The target is acetamidase.

Target sequence: MHRIHKEHIIYAMSPENNPCIEVEIGSRLVFETYDCFENQIDSEDVVFQELDWNRINPATGPVHIKGAEPGDILVVTIEKIKIAEQGVLTTGANLGVMGDELNENTVKIVPIHNGHVSFSNELQIPINPMIGVIGTAPKEESISCGTPHDHGGNMDCKEIKEGTTLLLPVNVPGALLALGDLHAAMGDGEIGVSGVEVAGEVTVTVQTIKGKKWPLPLAIQKEKIMTIASEKLLDDAANRAVRNMVTFLHEELEVSKADATLLLSAAGNLKICQVVDPLKTARMELGREYVEKLGFSLNEFHIK

Starting binder sequence: SRLLEIDKEIQGLKFDAARMNRELRASPDGKGLIHLPLVDADPDADRDELGRRAYAEMTQELEDTEARIAALEAERDQ

Predicted structure:
Amino acid sequence: MHRIHKEHIIYAMSPENNPCIEVEIGSRLVFETYDCFENQIDSEDVVFQELDWNRINPATGPVHIKGAEPGDILVVTIEKIKIAEQGVLTTGANLGVMGDELNENTVKIVPIHNGHVSFSNELQIPINPMIGVIGTAPKEESISCGTPHDHGGNMDCKEIKEGTTLLLPVNVPGALLALGDLHAAMGDGEIGVSGVEVAGEVTVTVQTIKGKKWPLPLAIQKEKIMTIASEKLLDDAANRAVRNMVTFLHEELEVSKADATLLLSAAGNLKICQVVDPLKTARMELGREYVEKLGFSLNEFHIK
Amino acid sequence: SRLLEIDKEIQGLKFDAARMNRELRASPDGKGLIHLPLVDADPDADRDELGRRAYAEMTQELEDTEARIAALEAERDQ
């Protein structure tokens, strides 16, 4: 088991990043993470405008995975997410969906205990810990950790959580896996600009799949499979998430595009991950039983 | 009031400027700033040139934003 300390910080996912560690395929990794403000907000007295805005969206890593080659699929099994006992919610003027109607920044420090976020004396929100930023190095681009794309990045997809297997492209030798931006809870859309931002640590196991050209990112849980897409416009992200799922069903499971479309129209769920980052992220979900009945053999790909 | 609206606008512009600074720093060749819709993707496009253009456009947007902040601060201080 390899521990990646939170001091190994990147702010962009890039083919030119120097890895902090090399590991073998099959390794178990524990990533320590700052929150997305690099822990700068520790009380409601912090002056939001006086933060060091160069230290936003730190990710921990990157990790070089020996034997991961360009064209491979990196299989990331998310085994455990531990979160701190205090989180941060923020919104304000020009932040999030309501930024044009908000006049001041609001910072809310929320305790987390007994499996709940204490939003107020009256409102307790069940935790659903997730990873906001997770990705591999792009092939030839350097992309801010605040921006999602096909490499993953800042997808803010609440389904990327304990029990999820996330499939990411290997674009460069060793993949260069990095992650951060944990949330104790987040609603689809991330509409205020933040989830409940927390520091913590993530335990993953890494594997590769060779010889498959599935649309990525792809996430698989006990109950469902999801394609994830990020585009400048939400409508384009939504359409690409659907097209990617149709492509997967058609090419891997030999379902006609028409039948795949009908199946998704009848039984799928098209959902928004977030609408507040430079690219918007959507996901297309389908019950896992459907792909299993169509012959998808999860065990042969290291997917539980 | 006009003063409250000025303060709100300045703060929002400062957040935009900070975001643009982080994005420019993250992608010096601008390739990480190319955000083309899937249907408009051109496999023959010169990505080096698209990157340089994206970087120049965001640099100009940042300069315009900073100029707007300065103008609003001057108005507020009168």

All structures here are computer models, and the effects on binding are estimates that have not been tested experimentally.

## Trial 1: Positions 12 and 55

What does G12S+Y55R do to the starting binder? G12, in its first helix, grazes the target's A93 and N94, while Y55, in its third, has no lasting contact.

Predicted affinity falls. S12 rests against the target's N94, R55 finds no partner, and the binder's R22 loses a hydrogen bond to the backbone of target W53. Serine may crowd a spot that suits glycine, though either mutation could be responsible. The starting design remains the template, the best design so far, on which each trial builds.

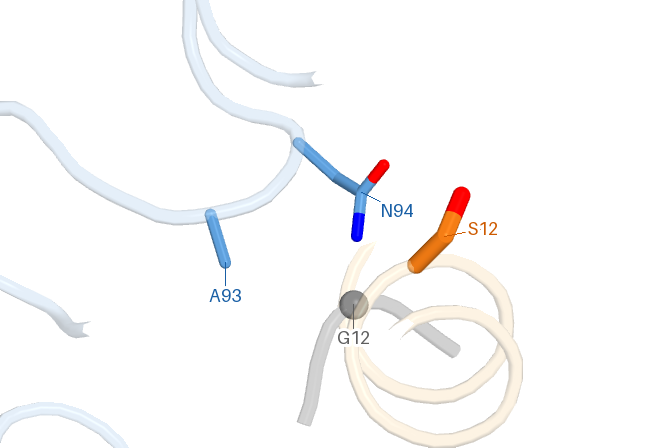
G12S near target A93 and N94, with the old side chain in gray, the new one in orange and target residues in blue. The close-ups each come from a single predicted structure, whose polar contacts are dashed; the text goes by what most predictions agree on, which may be fewer bonds.

## Trial 2: Positions 12 and 23

How does G12A+E23Y fare? Both positions lie in the binder's first helix, where G12 brushes the target's A93 and N94 and E23 brushes T147 and P278.

This variant is expected to be a much weaker binder and is dropped. It has no reliable modeled placement, so its contacts are unknown. Both replacements add bulk close to the target, and both variants that replace G12 have fared worse, which hints at limited room.

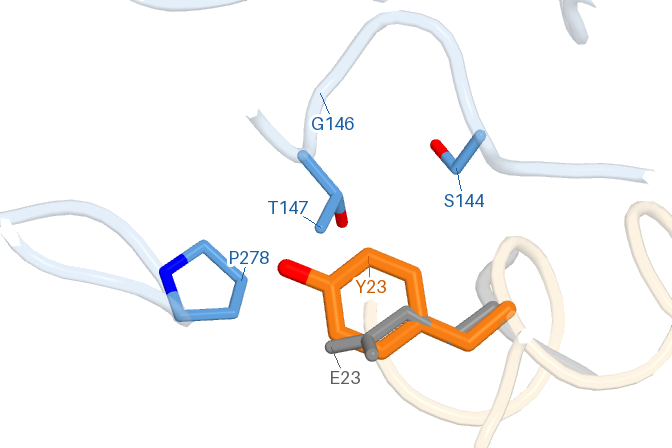
E23Y beside target S144, G146, T147 and P278.

## Trial 3: Positions 16 and 38

What happens with D16G+L38Q? The binder's D16, in the first helix, just reaches target N94, and its loop residue L38 lies against target R240.

The predicted effect is negative, so the template stays. Neither new residue keeps a steady contact. The binder's K8 gains hydrogen bonds to target L102 and N103, but R22 loses its bond to target W53, and R47 its salt bridge to target E141. Glycine's flexibility may also destabilize the helix.

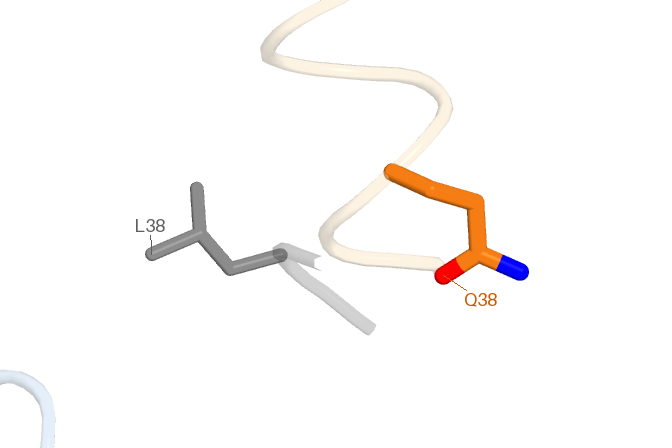
L38Q, with the old binder laid onto the new pose and no target residue near enough to draw.

## Trial 4: Positions 25 and 38

What about R25L+L38F? R25, late in the binder's first helix, lies against target N54 and hydrogen-bonds to it, while L38 touches target R240.

Predicted affinity falls sharply, and the pair is discarded. The model cannot place this binder with confidence. Leucine's side chain cannot hydrogen-bond to N54, a plausible cost, although the larger ring at position 38 may contribute.

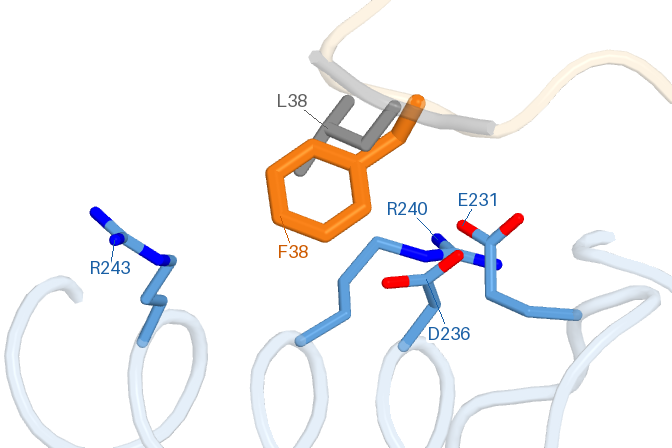
L38F near target E231, D236, R240 and R243.

## Trial 5: Positions 19 and 37

Where does R19Q+P37V lead? R19, in the binder's first helix, skims target P278, and P37, in the second, skims target E231 and D236.

The variant is predicted to bind more tightly and becomes the template. Q19 still only grazes P278, and V37 has no steady contact. The gains lie nearby: binder H35 leaves target L279 to pack against and hydrogen-bond with H149, and the backbone of binder L36 bonds to target K232. R22's bond to target W53 drops out in this model. Removing a rigid proline may let the second helix settle differently, but Q19 could share the credit.

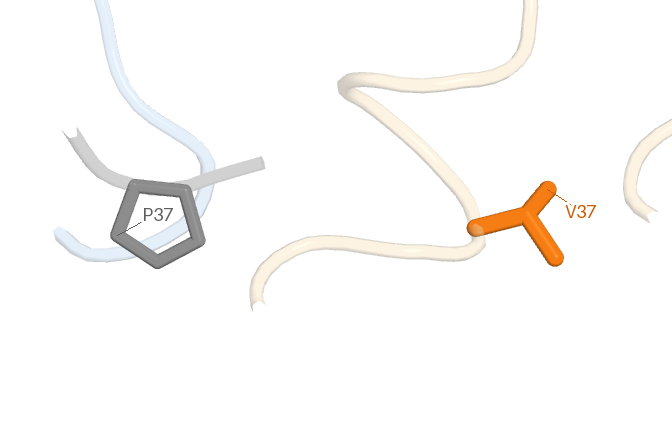
P37V, with the old binder laid onto the new pose and no target residue within drawing range.

## Trial 6: Positions 15, 23 and 36

How does the template respond to F15M+E23Q+L36R? Its F15 sits against the target's hydrophobic F48, W53 and L95, and E23 now hydrogen-bonds to target T147. L36 contacts target P278 and L279, with its backbone bonded to K232.

The predicted effect is strongly negative, and nothing is kept. Without a dependable model of the complex, the cause is uncertain. Methionine gives up an aromatic ring, glutamine removes a charge, and arginine brings a positive charge to a greasy patch beside a lysine.

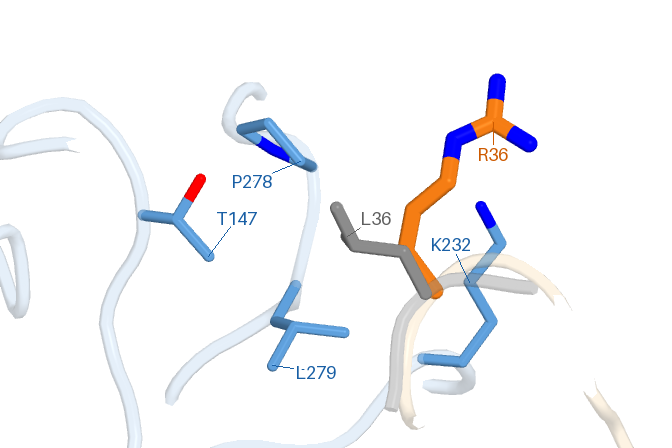
L36R near target T147, K232, P278 and L279, with the variant laid onto the earlier design's pose.

## Trial 7: Positions 11, 15 and 25

What comes of Q11E+F15I+R25S, all in the binder's first helix? Q11 touches target Q49 and hydrogen-bonds to N105, F15 covers target F48, W53 and L95, and R25 bonds to target N54.

This design is predicted to bind more weakly and is set aside. E11 bonds to Q49 instead of N105, I15 reaches only L95, and S25 loses N54. Binder G12 and D16 gain hydrogen bonds to target N94, while L36 loses its bond to target K232. The smaller side chains at 15 and 25 probably cannot span the gap.

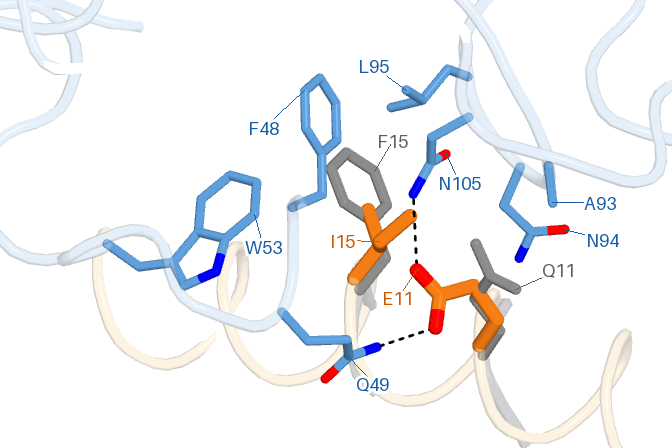
Q11E and F15I among target F48, Q49, W53, A93, N94, L95 and N105.

## Trial 8: Positions 35 and 39

What does H35F+V39T change? H35, in the binder's second helix, packs and hydrogen-bonds with target H149, and V39, in the following loop, leans on target K232.

Predicted affinity rises, and both mutations enter the template. F35 cannot make the hydrogen bond, but it nestles among target I143, T147, H149 and L279. T39 stays against K232, and binder Q11 loses its bond to target N105. Broader nonpolar packing may offset the lost bonds, though phenylalanine's contribution cannot be separated from threonine's.

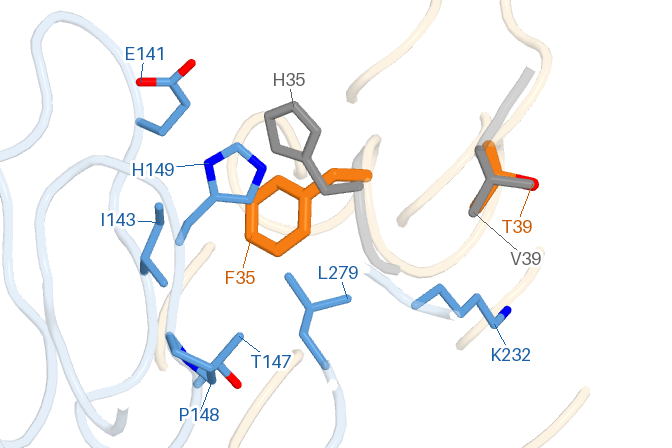
H35F and V39T with target E141, I143, T147, P148, H149, K232 and L279.

## Trial 9: Positions 8 and 23

What is the effect of K8M+E23H? K8, early in the binder's first helix, lies against target A93 and D100 and hydrogen-bonds to the backbones of D100 and L102. Its own backbone bonds to target N94, while E23 bonds to target T147.

A weaker binder is expected, so the template is unchanged. M8 merely rests on target N103 and H23 on target P278, with their hydrogen bonds gone. Lysine's charged tip suits exposed backbone carbonyls, and methionine matches its reach without that chemistry.

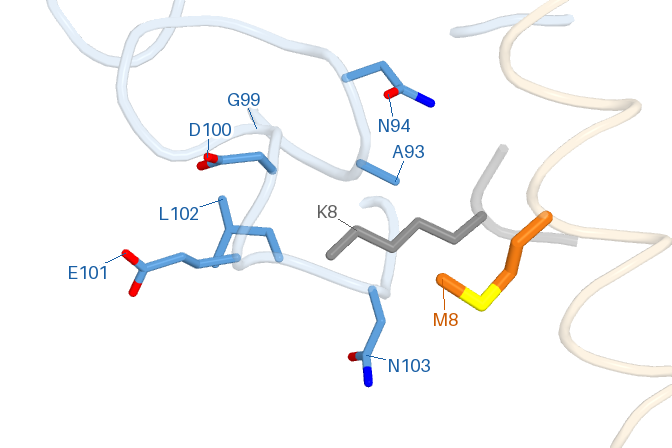
K8M beside target A93, N94 and the stretch from G99 to N103.

## Trial 10: Positions 29 and 31

How does D29Y+K31N play out? The binder's loop residue D29 lightly touches target E140, and K31, in the second helix, lies against target E141.

Predicted affinity drops steeply, and neither mutation is retained. The model offers no trustworthy placement. Losing a positive charge beside two glutamates may hurt, or tyrosine may disturb the turn between the binder's helices.

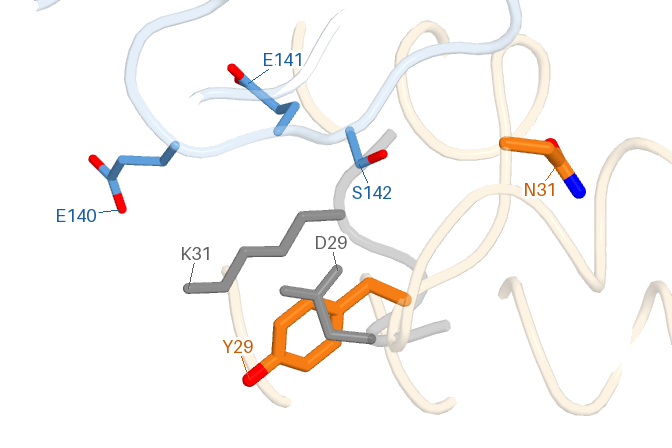
K31N and D29Y near target E140, E141 and S142, with the variant laid onto the earlier design's pose.

## Trial 11: Positions 4, 8 and 31

What follows from L4Q+K8N+K31H? L4, near the binder's N-terminus, has no stable contact. K8 engages target A93, N94, D100 and L102, and K31 rests on target E141.

The variant is predicted to bind far more weakly and is left behind. Q4 bonds to the backbone of target N103, and H31 still touches E141. N8 contacts A93 and N103 and keeps the backbone bond to N94, but loses D100 and L102. As with methionine, the missing lysine tip is a suspect, though these contacts do not fully explain so large a fall.

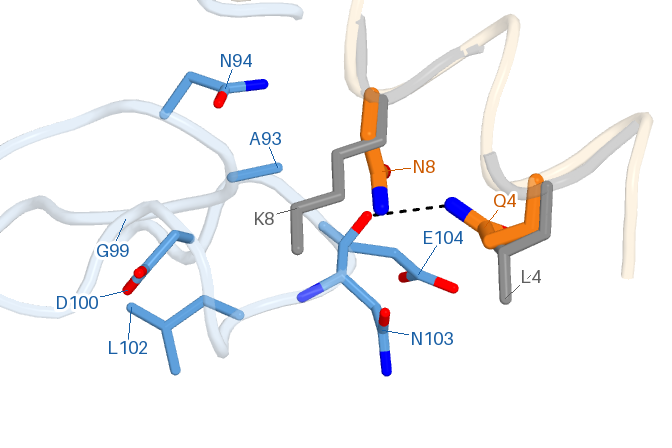
K8N and L4Q with target A93, N94, G99, D100, L102, N103 and E104.

## Trial 12: Positions 27 and 36

Where does S27N+L36E leave the binder? Its loop residue S27 hydrogen-bonds to the backbone of target S142. L36 sits on target P278 and L279, with a backbone bond to K232.

The predicted effect is large and negative, so the template stands. No placement is convincing enough to show new contacts. Variants with either charge at position 36 have now fared badly, suggesting that this patch prefers a nonpolar partner. Asparagine may also be too long for serine's spot.

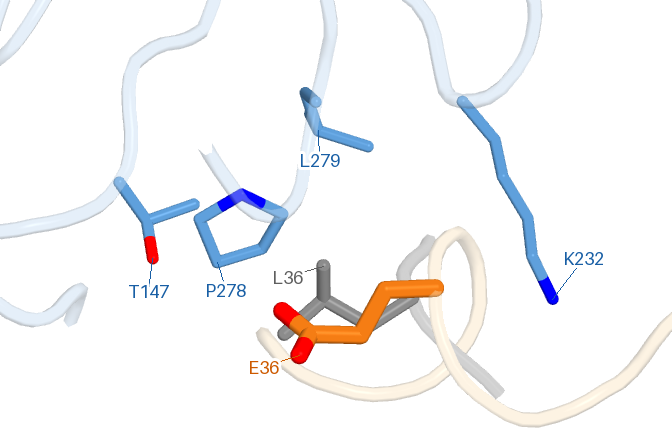
L36E near target T147, K232, P278 and L279.

## Trial 13: Positions 4, 22 and 32

What does L4P+R22G+G32E bring? Binder L4 has no regular partner, while R22 lies across target W53 and I56 and, in this template, again bonds to W53's backbone. G32, in the second helix, grazes target E141, S142 and I143.

A much weaker binder is expected, and the mutations are dropped. The complex cannot be modeled confidently, but each change has a plausible cost. Proline and glycine can disrupt the first helix, glycine removes R22's contacts, and glutamate adds bulk and negative charge beside E141.

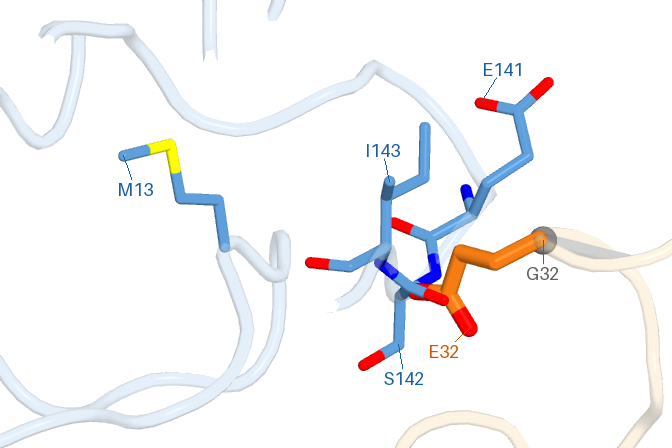
G32E near target M13, E141, S142 and I143, with the variant laid onto the earlier design's pose.

## Trial 14: Positions 11, 35 and 39

How does Q11N+F35H+T39P compare? Binder Q11 touches and hydrogen-bonds to target Q49, F35 sits among target I143, T147, H149 and L279, and T39 leans on target K232.

Predicted affinity rises, making this the template. N11 hydrogen-bonds to target Q49, N105 and the backbone of A93, so the shorter amide seems to fit this polar spot well. H35 recovers its bond to H149, P39 stays against K232, and binder Q19 now packs against target P278. Both swaps at position 35 have accompanied gains, so neither ring is shown to be superior.

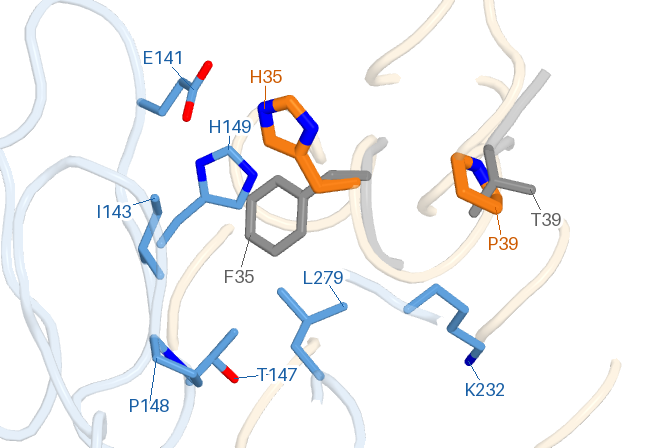
F35H and T39P with target E141, I143, T147, P148, H149, K232 and L279.

## Trial 15: Positions 11 and 15

What results from N11T+F15L? Binder N11 bonds to target Q49, A93 and N105, and F15 rests on target W53 and L95.

The design is predicted to bind more weakly and is not adopted. T11 only touches Q49, while L15 contacts F48, Q49, W53 and L95. Binder G12 and D16 gain bonds to target N94, but L4 loses target N103, and K8 loses A93 and N94. The missing asparagine bonds are a likely cost, and leucine may substitute poorly for a flat ring despite its wider contacts.

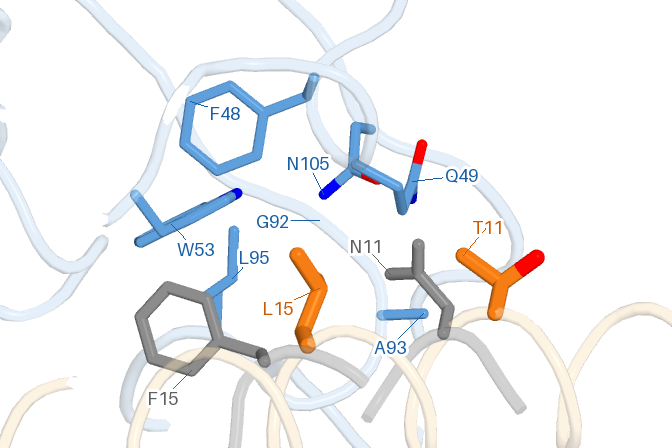
F15L and N11T among target F48, Q49, W53, G92, A93, L95 and N105.

## What the predictions favor

The best design comes from trial 14 and carries Q11N+R19Q+P37V+V39P, with position 35 back at histidine. It is predicted to bind much more tightly than the start, and its interface is modeled with confidence.

Final binder sequence: SRLLEIDKEINGLKFDAAQMNRELRASPDGKGLIHLVLPDADPDADRDELGRRAYAEMTQELEDTEARIAALEAERDQ

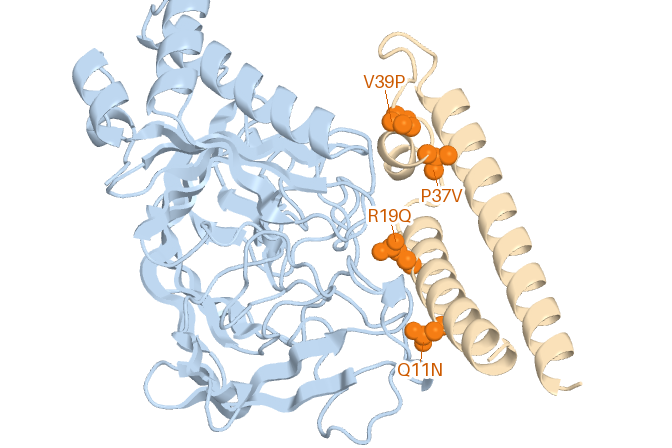
The final complex, with the target in pale blue, the binder in pale orange and side chains that differ from the start as orange spheres.

Because every trial combines mutations, preferences at single positions are inferences. Along the binder's first helix, the predictions favor lysine at 8 for the backbone of target D100 and L102, asparagine at 11 for Q49, A93 and N105, and glycine at 12. Phenylalanine at 15 covers target W53 and L95, arginines at 22 and 25 reach W53 and N54, and glutamate at 23 bonds to T147.

Further along, they favor serine at 27 for target S142, and positive charges at 31 and 47 near target E141. Position 35 suits a histidine or phenylalanine ring against target H149. Position 36 suits leucine against target P278, with its backbone bonded to K232. Glutamine at 19, valine at 37 and proline at 39 all arrive with predicted gains.

The models argue against charge at 36, extra bulk at 12, 23 or 32, nonaromatic replacements for F15, new glycines or prolines in the first helix, and side chains that give up the hydrogen bonds of K8, N11, R22 or R25.